Q: The target is the bacterial UPF0102 protein A3E39_00830, and the binder is a nanobody, with residues numbered sequentially along each chain.

Target: MTQERRDLGARGEDLAADFFVKRGFRVIAKNWRCRAGEIDLVVLKGVDLRVIEVKTRKSLGAGYPEEAVTNRKLDHMEAVIVDFLEHHPGLPEDVHFDVLAIVIAPTGVPSFRYIPDIE

Starting design: QVQLVESGGGLVQAGGSLRLSCAASGSIFRIIRMGWYRQAPGKQREVVATSLGSRNKKYADSVKGRFTISRDNDKNTVDLQMNNLKPEDTADYYCRASVYRGGEGPEPYWGQGTQVTVSS

The two are predicted to dock like this:
């Protein structure tokens, strides 16, 4: 049971990676961390570089998941990607910040809500 | 403490150019995003241009192709070259920086503003 909570987060991140791969993106980082914080997923398609905040929840029905990213969280994501780009020369520096919300129904079926350009 | 000081505003005729400059000083570990915002009388403050790091630049649609943001991370400055100015560009222009001073995450700082007036 405790393992299922850890598995939910890991499953959400795997689902997010697959979501973007199916859209032609390549995953270039997962769970990248530095002193300023952590980012969940960095994906690239051509010059389209996106930093993804992944939010995963279980729902037993018509619950309303909170999808908003606070200004404080966005500031942290920006600090992390600046550091990331310094360690990965050759990537595009024009970055976009997105949210992928994932709700897993009691049946196990995931639903996706993609919110691009939250900045 | 972190302070942002803008300069370069003034009165210019339509079609003219101005260059704004903003310098950040104080307790700075790293500046994350720097940029320019503007507020015309009776309107909400809006983003004009921002730079994340050295090359990630974004512009409001209304200024694309006319304005150029540039940043000097060694001097902690951000400039805004404004070309082909229009009366609609008349506003108070504010510098904003997201500054990481160490410890917990970055905090926003604002300058006092510099007035740009574009006459017909």
């Amino acid at each position: 049971m405790t393992q299922e909570r850890r598995d939910l987060g890991a499953r959400g991140e795997d689902l997010a990676a697959d979501f973007f791969v199916k859209r032609g993106f390549r995953v270039i980082a997962k769970n990248w961390r530095c002193r300023a914080g952590e980012i969940d997923l960095v994906v690239l398609k051509g010059v389209d570089l996106r930093v993804i905040e992944v939010k995963t929840r279980k729902s037993l029905g018509a619950g309303y998941p909170e999808e908003a990213v606070t200004n404080r969280k966005l500031d942290h994501m920006e600090a992390v990607i600046v550091d990331f780009l310094e360690h990965h020369p050759g990537l595009p520096e024009d970055v976009h910040f997105d949210v992928l919300a994932i709700v897993i129904a009691p049946t196990g079926v995931p639903s996706f809500r993609y919110i691009p350009d939250i900045e | 403490q972190v302070q942002l000081v803008e300069s370069g505003g003034g009165l210019v005729q339509a079609g003219g150019s101005l260059r704004l400059s903003c310098a950040a000083s104080g307790s700075i570990f790293r500046i994350i995003r720097m940029g320019w915002y503007r507020q015309a009388p009776g309107k909400q403050r809006e983003v004009v241009a921002t730079s994340l790091g050295s090359r990630n630049k974004k512009y409001a649609d209304s200024v694309k192709g006319r304005f150029t943001i540039s940043r000097d991370n060694d001097k902690n400055t951000v400039d805004l070259q404004m070309n082909n100015l229009k009366p609609e560009d008349t506003a108070d222009y504010y510098c904003r920086a997201s500054v990481y001073r160490g410890g917990e995450g970055p905090e926003p700082y604002w300058g006092q503003g510099t007035q740009v007036t574009v006459s017909s």

How does this design sit?

A: All structures and binding effects here are computed, with nothing measured. In CDR1, R30 forms salt bridges with target D83 and E86, I32 rests on target E78 and A79, and R33 pairs with target E78 and E119. In CDR2, L52 lies against target V82 and F97, and R55 against target E93. The binder's N56 touches target E93 and D94 and hydrogen-bonds to the E93 backbone, while its K58 bonds to the backbone of target V95 and pairs with E119. In CDR3, E104 pairs with target R72, and P106 sits on target D75, H76 and A79.

Q: What would you expect Y100W to do to the strength of binding?

A: Probably strengthen it, by the predictions, so this becomes the working design. In CDR3, tyrosine only grazes the target's loop residues R35 and A36, whereas tryptophan settles against both, plausibly because its ring is broader. CDR2 adjusts too: N56 leaves target E93 and takes over K58's hydrogen bond to the target's V95 backbone.

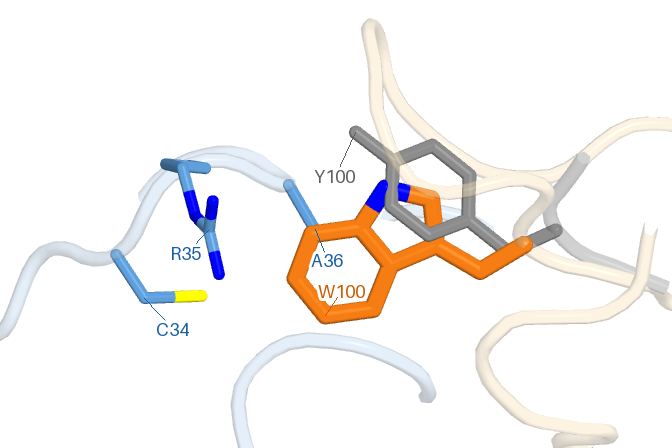
Y100W beside target C34, R35 and A36, with the old side chain gray, the new one orange and target residues blue. In every panel, a dashed line is a polar contact in that particular model; the description keeps to bonds found in a majority of the models.

Q: What does R30T+G105P+P106S do to affinity?

A: It lowers predicted affinity sharply, leaving no reliable pose. Threonine cannot reproduce R30's salt bridges to target D83 and E86. In CDR3, proline restricts a flexible position near target A36 and H76, while serine removes the ring that lay on the target's helix. Any of these could contribute.

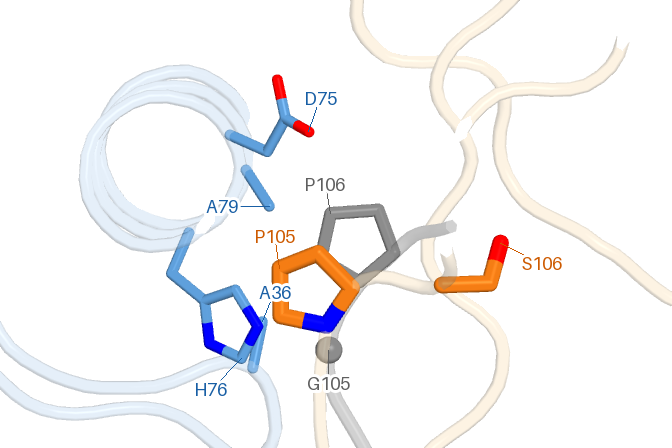
G105P and P106S overlaid on the working design's pose, near target A36, D75, H76 and A79.

Q: Is R96Q bad news for binding?

A: It is predicted to be neither good nor bad, and R96 stays. This CDR3 arginine forms a salt bridge with target D75, while glutamine makes no lasting contact. The binder's R33 picks up D75, which may compensate.

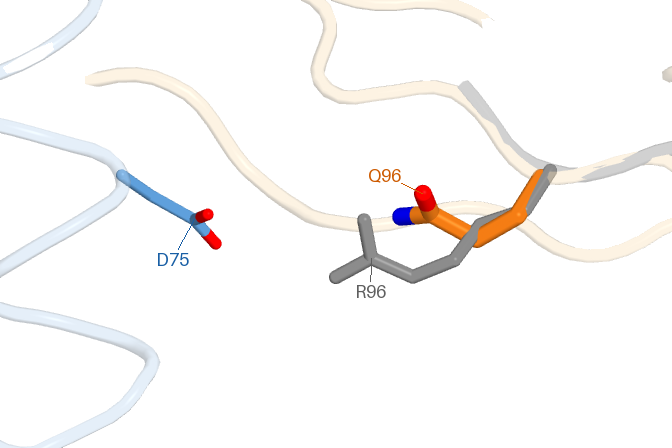
R96Q near target D75.

Q: Is the S54T+S98K+G105D mutant a gain or a loss?

A: A loss in the model, although it adds contacts. In CDR3, K98 turns a faint touch on target D75 into a salt bridge, and D105 pairs with target R72 and hydrogen-bonds to H76. The binder's F29 reaches target R35, and R33 reaches E119. Against that, CDR2 position 54 loses its light touch on target E93, K58 stops packing against E119, and P106 leaves A79. New charge pairs may not repay the lost packing, but no substitution is isolated.

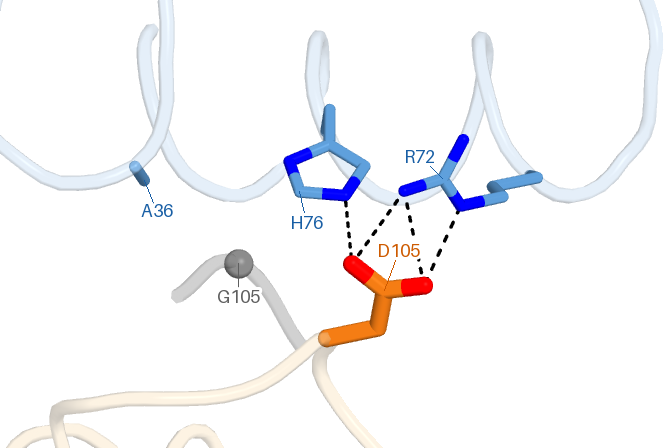
G105D with target A36, R72 and H76.

Q: Does R33H push affinity up or down?

A: Down, as computed. The CDR1 salt bridge to target E78 becomes a hydrogen bond. Histidine is shorter and mostly uncharged, so it probably suits this acidic spot less well. A new pairing of binder E107 with target R72 does not make up the difference.

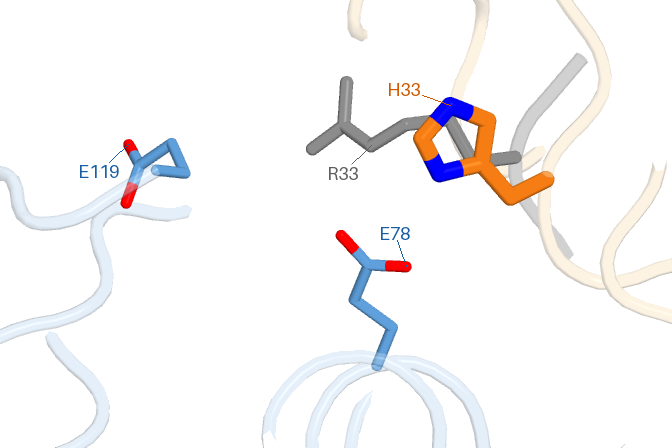
R33H near target E78 and E119.

Q: Does S98G+G103Q+G105D make a better or a worse binder?

A: A much worse one in the prediction, with no dependable placement. The original CDR3 residues only brush the target: S98 at D75, G103 at R35, and G105 at A36 and H76. Such light contacts hardly explain the result, though moving glycines around may alter the loop's shape.

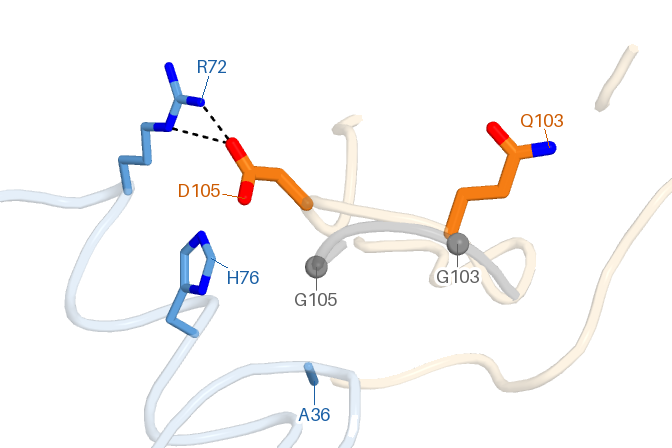
G103Q and G105D, with target A36, R72 and H76.

Q: What would you expect from R30S?

A: Much weaker predicted binding, and no trustworthy pose. Serine has neither the reach nor the charge to pair with target D83 and E86. This substitution comes alone, so R30 looks like an anchor, and its loss could be enough to explain the mutant containing R30T.

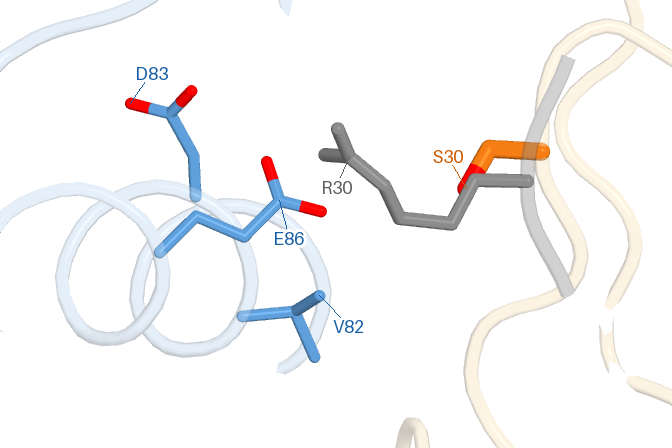
R30S near target V82, D83 and E86.

Q: What does I32R do to affinity?

A: It lowers computed affinity greatly, and the binder finds no convincing position. Isoleucine fits against E78 and A79 on the target's helix. Despite the acids nearby, a long, charged arginine seems unsuited to a spot that probably needs compact nonpolar packing.

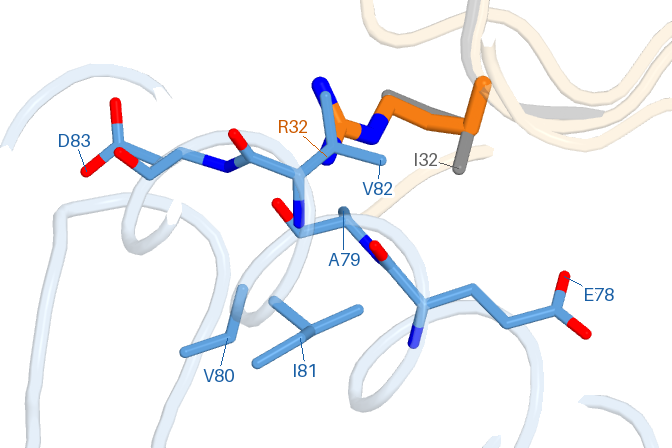
I32R overlaid on the working design's pose, beside target E78 through D83.

Q: Is L52I+R96S+G103D bad news?

A: Yes, it is predicted to be. In CDR2, leucine contacts target E78, V82 and F97, but isoleucine, which branches closer to the backbone, keeps only E78. The binder's I32 picks up V82. S96 gives up the bridge to target D75, and position 103 still just skims target R35. Since R96Q is tolerated, the lost hydrophobic packing is a reasonable suspect, though untested alone.

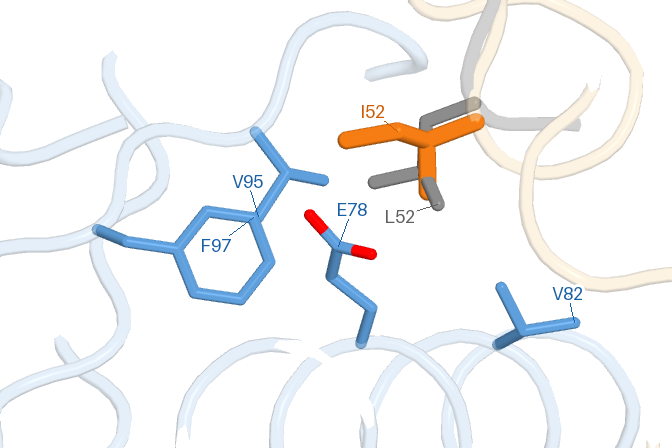
L52I with target E78, V82, V95 and F97.

Q: Is the R33K+R55K+P106L mutant a gain or a loss?

A: A predicted gain, and the new working design. K33 keeps the salt bridge to target E78 and also packs against it. K55 stays on target E93, without the bridge R55 makes in the previous working design. L106 covers target D75 and H76 but leaves A79. Elsewhere, K58 regains the target's V95 backbone, E107 pairs with target R72, and R30 lets go of target D83. The credit belongs to the set as a whole.

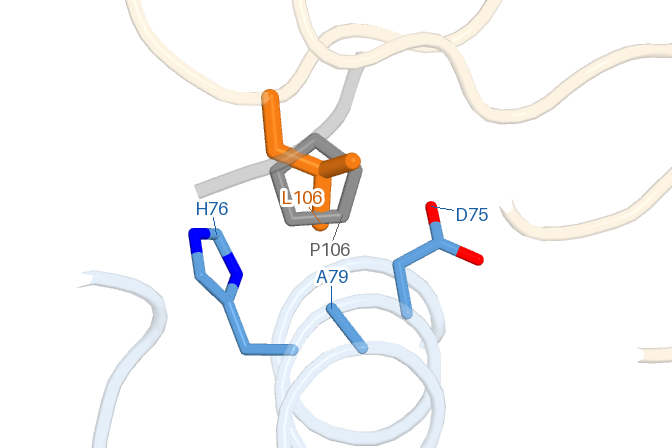
P106L beside target D75, H76 and A79.

Q: Does N56I push affinity up or down?

A: Neither way in the model, so N56 remains. This CDR2 position trades a hydrogen bond to the target's V95 backbone for packing against target E93 and V95. The two kinds of contact seem roughly equivalent here.

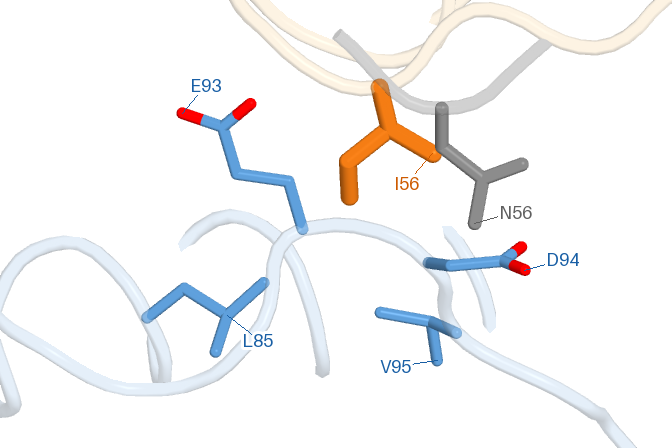
N56I near target L85, E93, D94 and V95.

Q: Does G103N make a better or a worse binder?

A: Predicted binding stays comparable, and glycine is kept. G103 has no persistent contact in the working design, while asparagine hydrogen-bonds to target R35. A bond that competes with water may bring little net benefit.

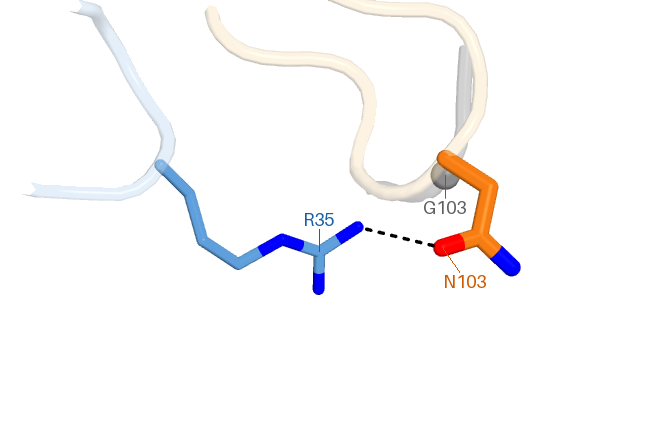
G103N beside target R35.

Q: What would you expect W100L to do to binding?

A: Probably nothing, by the predictions, so W100 stays. Leucine gives up tryptophan's packing on target R35 and A36, merely grazing A36. The binder's F29 moves against R35 and may fill in. The large ring therefore looks dispensable in this context, despite its earlier advantage over tyrosine.

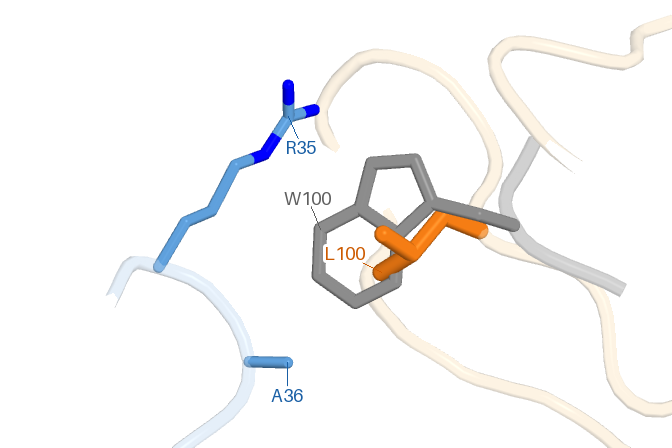
W100L near target R35 and A36.

Q: What does F29Y+I32F+K55E do to affinity?

A: Modelled affinity falls steeply, with no credible pose. F29 has no stable contact to lose. However, phenylalanine at 32 may crowd target E78 and A79, and E55 would put a negative charge beside target E93. These effects cannot be separated here.

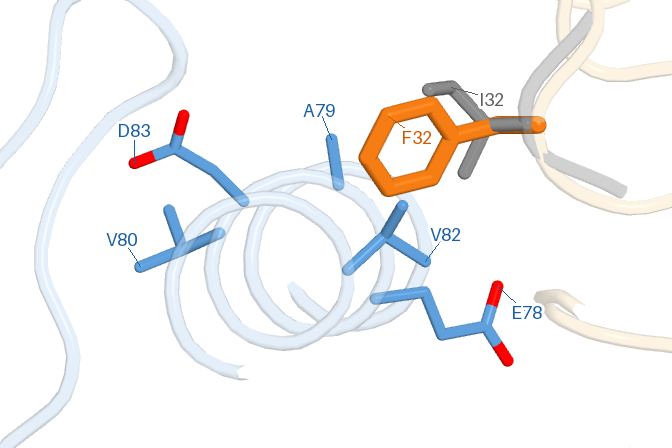
I32F overlaid on the working design's pose, near target E78, A79, V80, V82 and D83.

Q: Is R30G bad news?

A: Yes, very bad for predicted binding, and the pose becomes uncertain. By now R30 bridges only to target E86, yet removing its side chain is as damaging as shortening it to serine. That supports a need for a long, positive residue here.

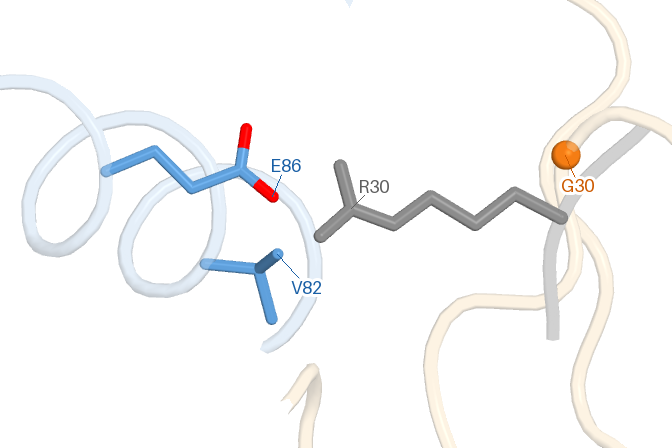
R30G near target V82 and E86.

Q: Is the I32W mutant a gain or a loss?

A: A large computed loss, without a reliable pose. Tryptophan is hydrophobic but much bulkier than the isoleucine resting on target E78 and A79. Together with arginine, and phenylalanine in combination, it suggests that space against this helix is tight.

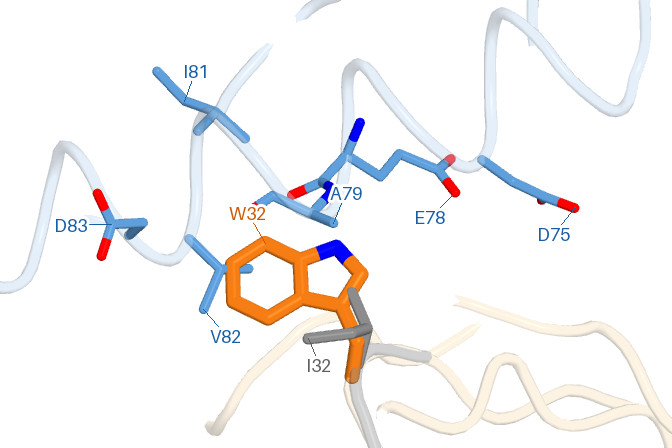
I32W overlaid on the working design's pose, near target D75, E78, A79, I81, V82 and D83.

Q: Does K33L+T50S+L52F push affinity up or down?

A: Far down in the prediction, which gives no settled placement. Leucine at 33 cannot form a salt bridge with target E78, and phenylalanine may be too large for L52's place against target E78, V82 and F97. T50, in CDR2, only brushes target E119. The first two are likelier causes, though neither is isolated.

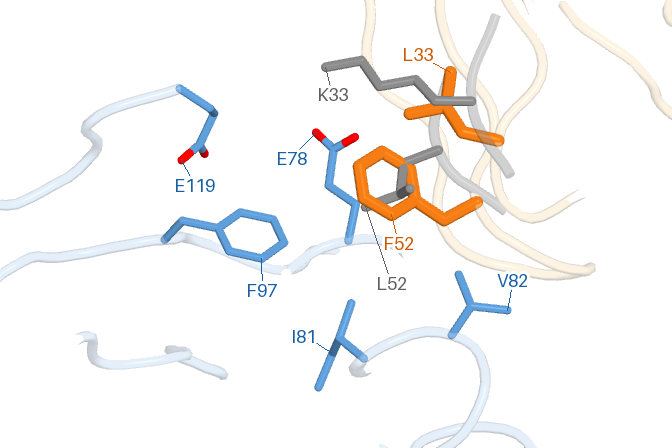
K33L and L52F with target E78, I81, V82, F97 and E119.

Q: Does F29E make a better or a worse binder?

A: A better one, as predicted, and it joins the working design. Neither residue at this CDR1 position holds a steady contact with the target, so contacts do not explain the gain. Longer-range attraction to target R35, or removal of an exposed hydrophobic ring, is possible but speculative.

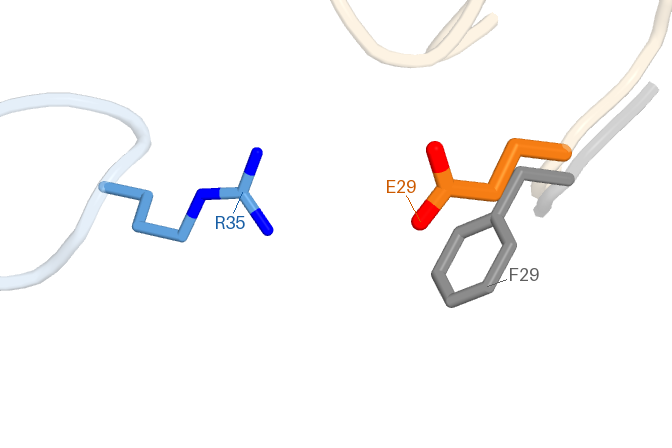
F29E near target R35.

Q: What would you expect from L106W?

A: Much weaker predicted binding, so L106 stays. Both side chains lie against target D75 and H76, so the contacts offer no explanation. The larger ring may strain CDR3 or disturb its seating on the helix.

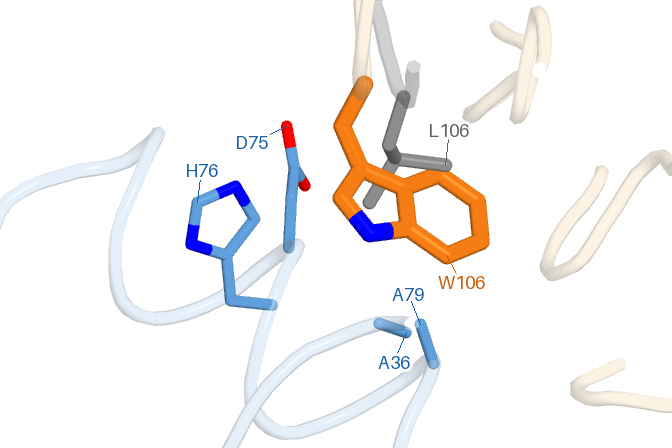
L106W beside target A36, D75, H76 and A79.

Q: Which design comes out best overall?

A: The one carrying F29E+R33K+R55K+Y100W+P106L. Its predicted binding is far better than the starting design's, although the modelled interface is only moderately certain.

Final design: QVQLVESGGGLVQAGGSLRLSCAASGSIERIIKMGWYRQAPGKQREVVATSLGSKNKKYADSVKGRFTISRDNDKNTVDLQMNNLKPEDTADYYCRASVWRGGEGLEPYWGQGTQVTVSS

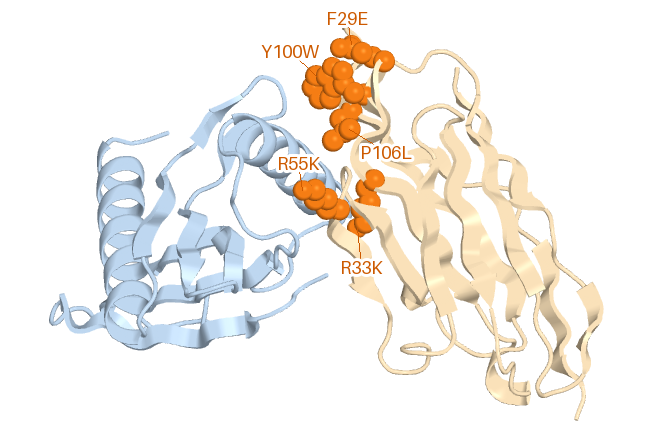
The whole final complex, with the target pale blue, the binder pale orange and side chains that differ from the start as orange spheres.

Q: What does this target want from a binder?

A: The predictions favor positive charges facing the acids on its helix, with moderately sized hydrophobic residues alongside. Binder R30 pairs with target E86, and position 33 suits lysine or arginine against target E78. I32 fits against target A79, and L52 covers target E78, V82 and F97. On target D75 and H76, position 106 accommodates leucine or proline.

The surrounding positions seem more forgiving. Binder W100 lies on target R35 and A36, but leucine does comparably. Position 56 accepts a backbone hydrogen bond or packing at target V95, and R96's bridge to target D75 is replaceable. Binder K55, K58 and E107 add contacts with target E93, V95 and R72, respectively, and glutamate is favored over phenylalanine at 29 for unclear reasons.

The predictions argue against shortening R30, removing the positive charge at 33, enlarging I32 or placing tryptophan at 106. They also suggest caution in reshaping L52 or replacing G105, both changed only in combinations. An extra hydrogen bond or salt bridge does not by itself mean better predicted binding.